# Designing a minibinder against PsbP

The target is the PsbP protein from Xanthomonadales.

Target sequence: MFARPILALLTLFGAASAVAAADYSLNDGIVTFNAPDDWPVIMQMTEGSPQVVAFQVKDPADSGTDEASRVSVTTRKLDDAQAFQAFVSTSMEKARQTPGYESENGPDGSSSLRYSGLNAKTRYKYRESYFFQNGIGVQLRCAHPVLKNTSAAWLAAFDRGCEQVAASLQRK

Starting binder sequence: MASAAEVVLEAIMEFIMADNIDDSEEFKAAIREFAKEAKKKGLSLKEALKELMKEHGFELYDNDGGGNPLEKIVEYIEKVVKEQ

Co-folded model of the target and the binder:
Amino acid sequence: MFARPILALLTLFGAASAVAAADYSLNDGIVTFNAPDDWPVIMQMTEGSPQVVAFQVKDPADSGTDEASRVSVTTRKLDDAQAFQAFVSTSMEKARQTPGYESENGPDGSSSLRYSGLNAKTRYKYRESYFFQNGIGVQLRCAHPVLKNTSAAWLAAFDRGCEQVAASLQRK
Amino acid sequence: MASAAEVVLEAIMEFIMADNIDDSEEFKAAIREFAKEAKKKGLSLKEALKELMKEHGFELYDNDGGGNPLEKIVEYIEKVVKEQ
Repeated sequence: MFARPILALLTLFGAASAVAAADYSLNDGIVTFNAPDDWPVIMQMTEGSPQVVAFQVKDPADSGTDEASRVSVTTRKLDDAQAFQAFVSTSMEKARQTPGYESENGPDGSSSLRYSGLNAKTRYKYRESYFFQNGIGVQLRCAHPVLKNTSAAWLAAFDRGCEQVAASLQRK
Repeated sequence: MASAAEVVLEAIMEFIMADNIDDSEEFKAAIREFAKEAKKKGLSLKEALKELMKEHGFELYDNDGGGNPLEKIVEYIEKVVKEQ
């Protein structure tokens, strides 16, 4: 009952190295998504509830500080759509409590929550998307620090990666 | 809906993601309940956290040289318990 295939996590990331995108599975396959294969995983929790896959996406403009661009897909078991709605509402209220919160409505309408705020002394921009899949609530959260020298090309690639994950979660 | 274990897992994710830590009284109360349950089982906080992480298949790929995040999480829980 506590025999886990610990080695599978490392081989999963390495085994996808020949492909432009990597596939991930959470909650016994109920939640699947696809992400750029050059996004390194920094954390996984793959049993019970909640579960998560988290990525650190390096911005070349980052001087190597701990404050880095991050993407996470987090799942949790929720009893029904009402529980999911409450979870989304609570998450949005938590976002509004972020120090220095500023709403940044997205061009894609109401499909995601966009805002900026302070983490320690650095302003971050956040994009959060929510999905409900067969009793599993899913949050996609993409965050990057606002840095003076971040290139437009990197921002576009980061946003495309975030959209790739979102589209693969929405695939229904 | 949010059990004490679920709140502690959320705190772990916030520490590792370098996010702002939730400081609401509801969040802290759940942290304290986790500590109470560990004591009832005769477990130290570190033992209870290790059990929880193992139960959830926790894997961390940390190469920043920042030390063991488990110790930092234990210190945080102890601080919340003592602030009561």

All structures and binding effects described here are computed predictions, not measurements.

## Round 1: E55Y and E59Y

Do E55Y and E59Y disrupt the binder's association with the target? No, predicted association is about the same, so the starting design remains the baseline. Binder position 55 still only grazes target Glu47. Tyr59 keeps the hydrogen bond to target Gln44, plausibly because that bond joins backbones, not side chains.

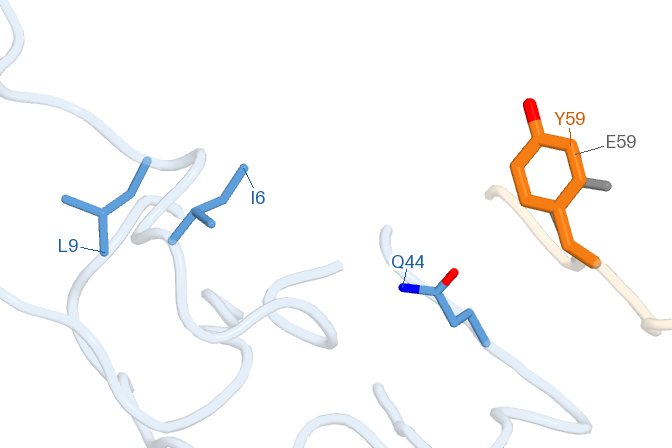
E59Y near target Gln44, with the old side chain gray, the new one orange and target residues blue. The close-ups each come from a single predicted structure, whose polar contacts are dashed; a bond that most other predictions lack is treated as absent in the text.

## Round 2: K54A and E55D

How does the K54A, E55D variant stack up against the baseline? Roughly level in predicted binding, and it is not kept. Binder position 54 has no lasting target contact as lysine or alanine, and the shorter Asp55 brushes target Glu47 much as glutamate does.

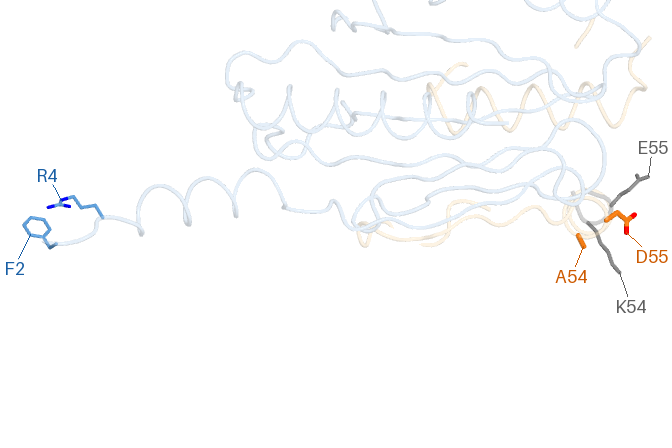
K54A and E55D, with target Phe2 and Arg4.

## Round 3: E6G and Y61W

Is predicted binding better after E6G and Y61W, or not? It is essentially unchanged, and the baseline stays. Binder position 6 makes no steady contact either way. On the binder's strand, Trp61 keeps the backbone bond to target Ile42 and extends its packing from Val41 and Ile42 to Met43 and Gln44, without evident benefit.

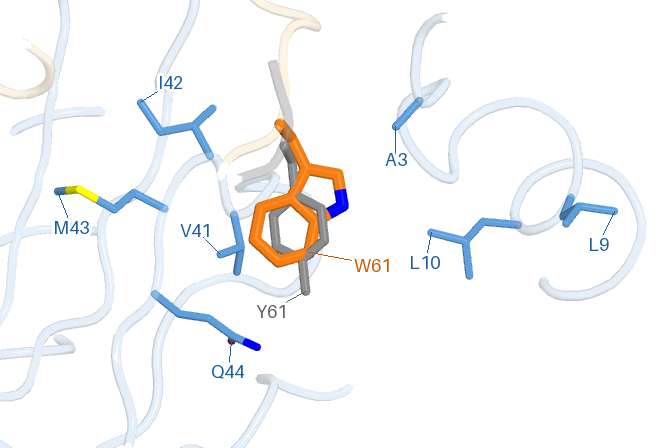
Y61W beside target Val41, Ile42, Met43 and Gln44.

## Round 4: I16M and F58H

Does the I16M, F58H variant hold the target more tightly? Seemingly not: its predicted grip loosens sharply, it cannot be placed reliably, and it is dropped. In the baseline, binder Ile16 rests on target Met43, and Phe58 on Met43 and Met45. Polar histidine may suit these greasy methionines poorly, though either substitution could be responsible.

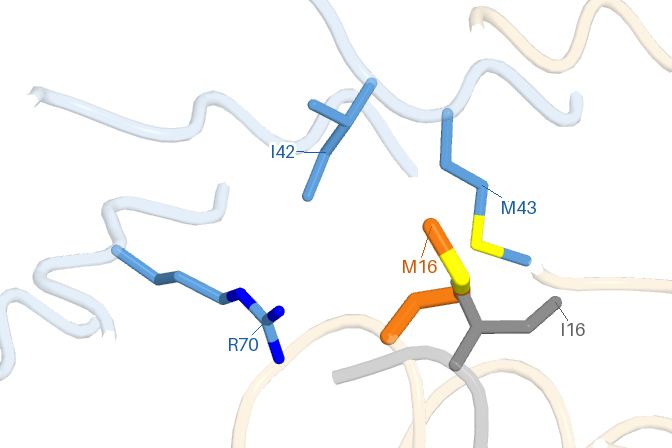
I16M with target Ile42, Met43 and Arg70.

## Round 5: L9F and D64Y

Are L9F and D64Y predicted to strengthen or weaken binding? To weaken it greatly, so both are discarded. Leu9, in the binder's first helix, lies against target Met45, while loop residue Asp64 has no stable partner. A bulky ring may fit badly at position 9, but the variant's placement is too uncertain to tell.

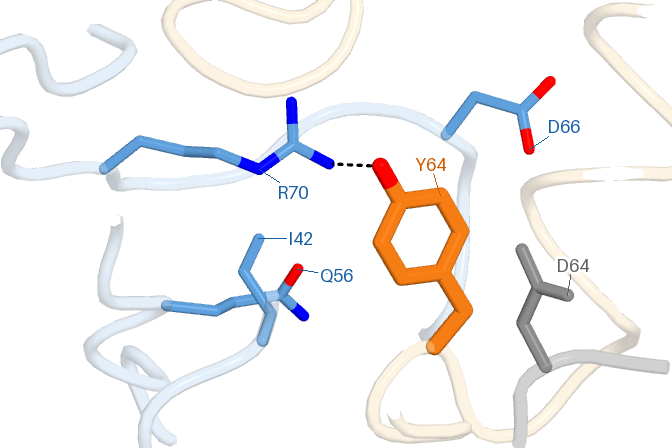
D64Y with target Ile42, Gln56, Asp66 and Arg70.

## Round 6: L9E and D22L

Are L9E and D22L tolerated without loss of affinity? No, predicted affinity falls, no dependable arrangement emerges, and the baseline stands. Binder Asp22 has no steady target contact, so suspicion falls on position 9, where glutamate would bring a negative charge against target Met45.

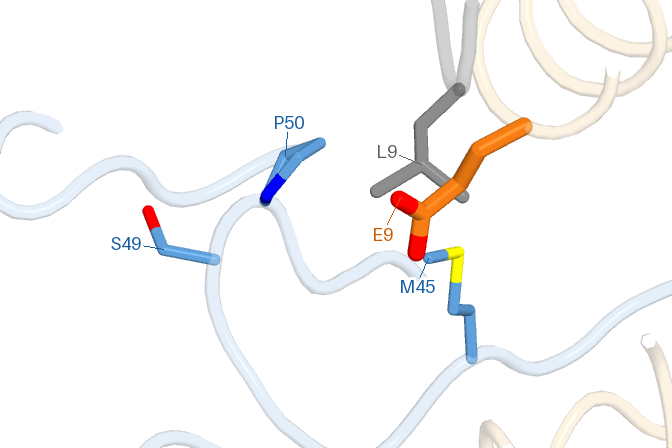
L9E near target Met45, Ser49 and Pro50.

## Round 7: E6Q and E14F

Do E6Q and E14F disrupt association? No, modelled association is largely unaffected, and neither is adopted. Binder Gln6 skims target Ser49 and Pro50, while Phe14 gives up the salt bridge from Glu14 to target Lys94. That charge pair therefore looks dispensable.

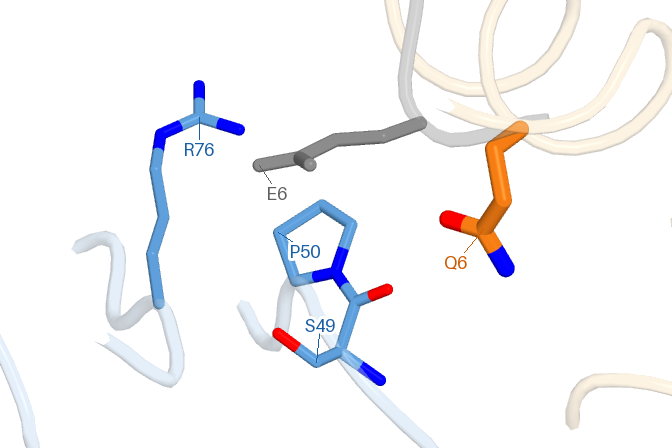
E6Q with target Ser49, Pro50 and Arg76.

## Round 8: L9S and G57Y

Where does the L9S, G57Y variant stand against the baseline? Behind it in predicted binding, with an uncertain placement, so it is set aside. Serine may be too short to cover target Met45 as binder Leu9 does. Alternatively, tyrosine may crowd the binder loop where Gly57 passes close to target Gln44 through Glu47.

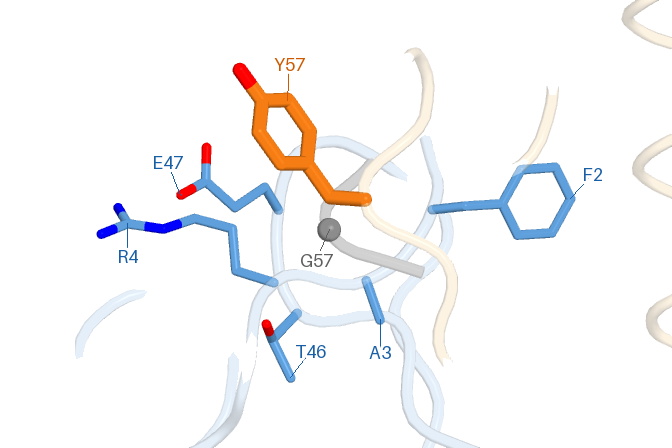
G57Y near target Thr46 and Glu47.

## Round 9: M1I and K54R

Is binding better after M1I and K54R? No, it is predicted to be about the same, and the baseline carries on. Neither binder position engages the target steadily before or after these conservative swaps.

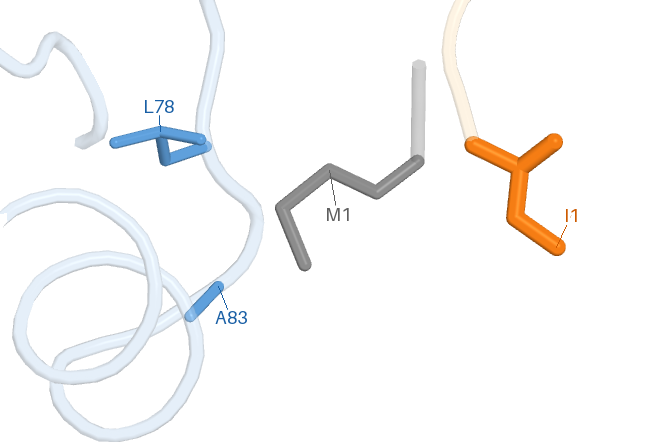
M1I with target Leu78 and Ala83.

## Round 10: D19E, H56N and F58L

Does the binder grip more tightly with D19E, H56N and F58L? Seemingly yes: predicted binding improves, and this becomes the baseline.

In the binder's loop, Asp19 forms a salt bridge with target Arg141; the longer Glu19 lies along that arginine and pairs with target Lys94 instead. Binder Asn56 loses the histidine's hydrogen bonds to the backbone of target Thr46 and Glu47. Leu58 still covers target Met43 and Met45, suggesting that an aromatic ring is unnecessary there. No single substitution can claim the gain.

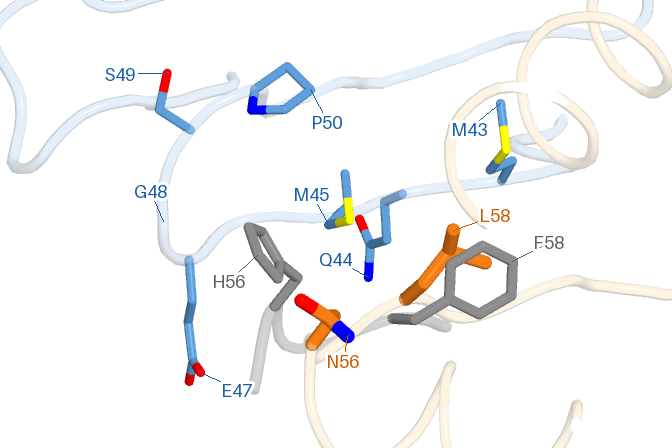
H56N and F58L with target Met43, Met45 and Glu47.

## Round 11: L9K and L60F

Are L9K and L60F expected to strengthen or weaken binding? To strengthen it, and both join the baseline.

Binder Leu9 has only glancing contact with target Met45 going into this round. Lys9 packs against that methionine and hydrogen-bonds to the backbone of target Ser49. Lysine may fit because its long, flexible carbon chain offers a greasy surface while its amine reaches a polar partner. Binder position 60 rests on target Met43 as either leucine or phenylalanine, and the larger ring could also contribute.

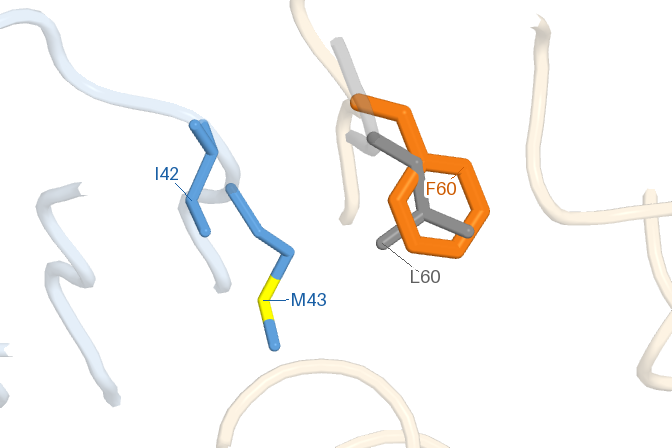
L60F beside target Ile42 and Met43.

## Round 12: E19M and E59T

Can the binder take E19M and E59T without losing affinity? Yes, predicted affinity even improves, making this the new baseline.

Binder position 19 trades salt bridges with target Lys94 and Arg141 for packing against Tyr126 and Arg141. Methionine plausibly suits the tyrosine ring and the arginine's carbon stem. Next door, binder Ala18 gains a backbone hydrogen bond to target Tyr126. Thr59 keeps the backbone bond to target Gln44, and threonine's preference for strands may help too.

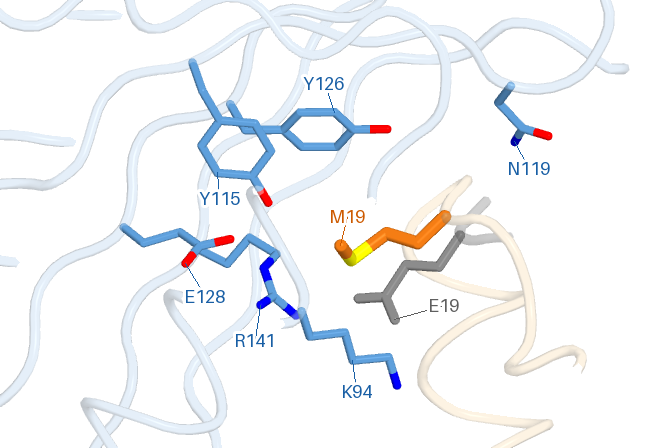
E19M among target Lys94, Tyr126 and Arg141.

## Round 13: M17L and Y61P

Do M17L and Y61P disrupt association with the target? Yes, severely in the prediction, and neither is kept. Proline has no backbone amide hydrogen to donate, and binder position 61 loses its backbone bond to target Ile42, along with its hydrogen bond to Gln44. Binder Leu17 keeps target Ser72 but leaves Arg70, Val71 and Arg141 for Met43 and Val52. Both changes may be costly.

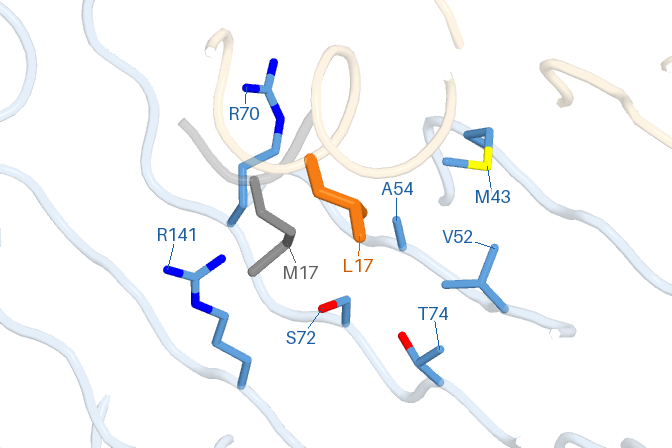
M17L with target Met43, Val52, Arg70, Ser72 and Arg141.

## Round 14: I16V and Y61P

How does the I16V, Y61P variant compare with the baseline? Far behind in predicted binding, so it is dropped. Binder Val16 retains isoleucine's contacts with target Ile42, Met43 and Arg70, whereas Pro61 holds only Val41. Broken strand pairing is the likelier cause, although binder Met17 also slips off target Arg70, Val71 and Arg141.

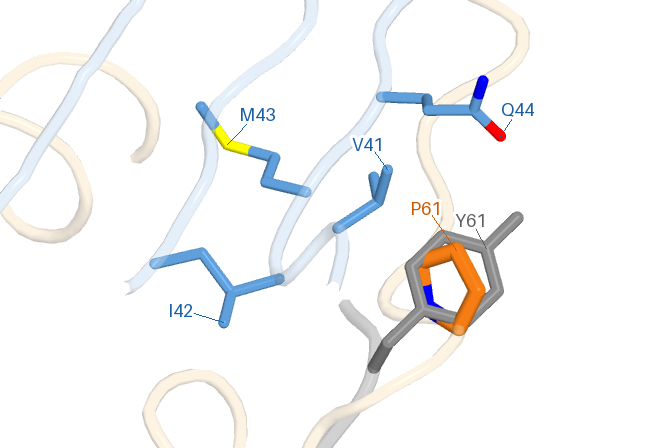
Y61P beside target Val41, Ile42, Met43 and Gln44.

## Round 15: L58V and N68K

Is binding better after L58V and N68K, or not? It is predicted to be much worse, and the baseline holds. Binder Val58 still meets target Met43 and Met45, and position 68 remains unengaged. Elsewhere, binder Met17 loses target Arg141 and binder Asn56 loses target Met45. Shorter valine may fill its space less well, but the contacts hardly explain so large a drop.

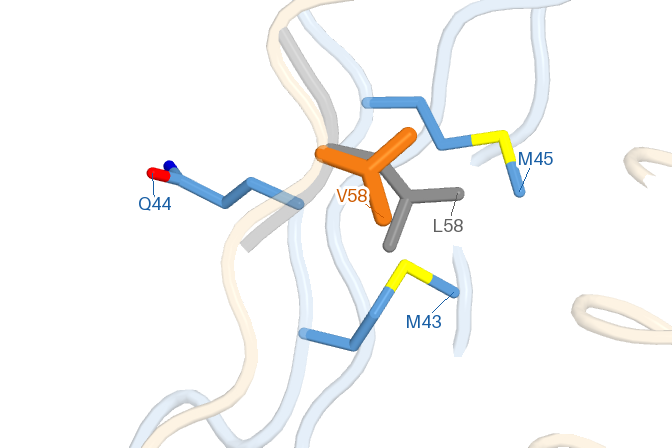
L58V with target Met43, Gln44 and Met45.

## Round 16: M13I, M17L and Y61P

Does the M13I, M17L, Y61P variant hold on more tightly? Apparently not: its modelled grip is far looser, and it is discarded. Binder Ile13 loses target Val52, Leu17 loses Arg70, Val71 and Arg141, and Pro61 again lacks the backbone bond to Ile42. Branched side chains may not match methionine's reach, but the proline could account for the decline by itself.

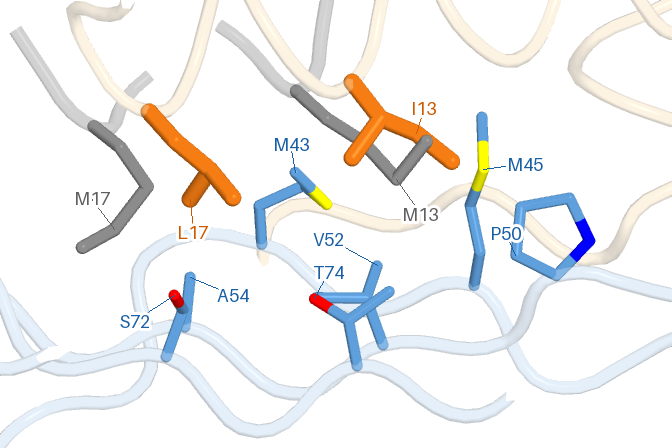
M13I and M17L with target Met43, Met45, Pro50, Val52 and Ser72.

## Round 17: E10Q, E55M and L58E

Are E10Q, E55M and L58E predicted to strengthen or weaken binding? To weaken it drastically, leaving no trustworthy model of the complex, so none is retained. Binder Glu58 would press a charge against target Met43 and Met45, and neutral Gln10 cannot preserve the salt bridge to target Arg76. Either seems a likelier cause than position 55, which tolerates other substitutions.

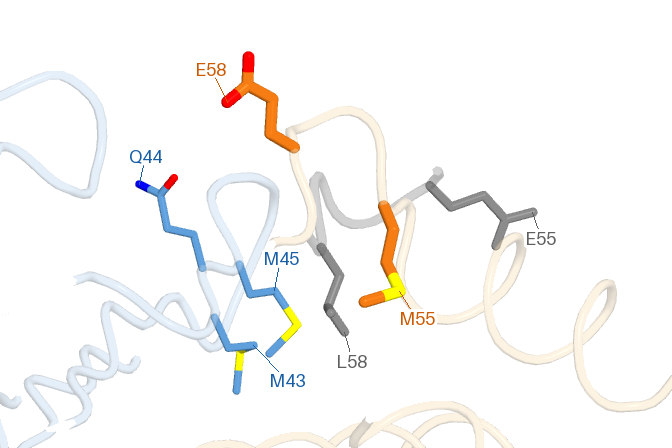
L58E and E55M laid onto the baseline's pose, with target Met43, Gln44 and Met45.

## Round 18: I16Y and N56F

Are I16Y and N56F tolerated without loss of affinity? No, predicted affinity drops steeply, and the baseline is unchanged. Binder Tyr16 still touches target Ile42 and Met43 but loses the backbone hydrogen bond to Arg70. Phe56 gives up the packing on target Met45 and the backbone bonds to Thr46 and Glu47 that Asn56 makes in this baseline. Either large ring may push the backbones out of alignment.

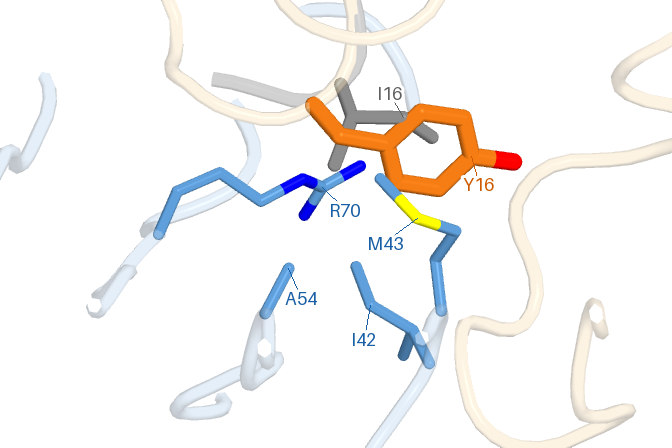
I16Y with target Ile42, Met43, Ala54 and Arg70.

## The final design and what the target wants

The best design comes from round 12. It differs from the start by L9K, D19M, H56N, F58L, E59T and L60F, and is predicted to bind far better, with a confidently modelled interface.

Final binder sequence: MASAAEVVKEAIMEFIMAMNIDDSEEFKAAIREFAKEAKKKGLSLKEALKELMKENGLTFYDNDGGGNPLEKIVEYIEKVVKEQ

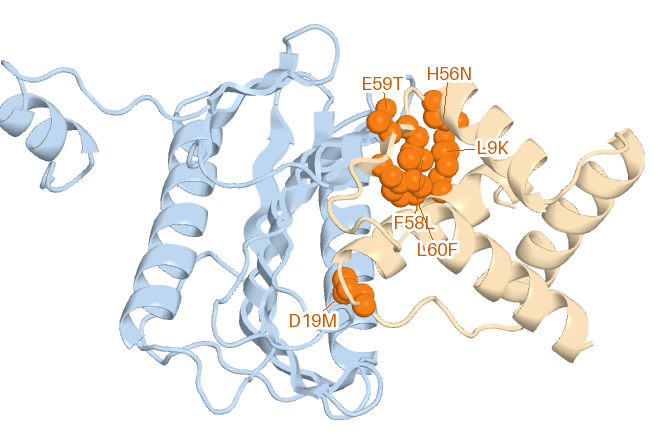
The final complex, with the target pale blue, the binder pale orange and side chains that differ from the start as orange spheres.

The predictions favor a binder that pairs backbone to backbone with the target: binder Tyr61 with target Ile42, Thr59 with Gln44, and Asn56 with Thr46 and Glu47. Position 59 accepts varied side chains, and position 61 accepts tyrosine or tryptophan.

They also favor nonpolar cover over target Met43 and Met45, supplied by binder Met13, Ile16, Phe60 and leucine or phenylalanine at 58. At the edge of this patch, binder position 9 appears to suit the long, flexible chain of lysine. Nearby, binder Met17 reaches target Arg70, Val71, Ser72 and Arg141, while Met19 lies against Tyr126 and Arg141. Binder Glu10 and Glu14 form salt bridges with target Arg76 and Lys94 respectively, though the latter seems optional.

The predictions disfavor variants with proline at binder position 61; histidine, glutamate or valine at 58; phenylalanine, glutamate or serine at 9; phenylalanine at 56; or the replacements tried for Ile16 and Met17. Each comes with other substitutions, so individual blame remains an inference. The changes tried at binder positions 1, 6, 54 and 55, which scarcely meet the target, bring no predicted gain.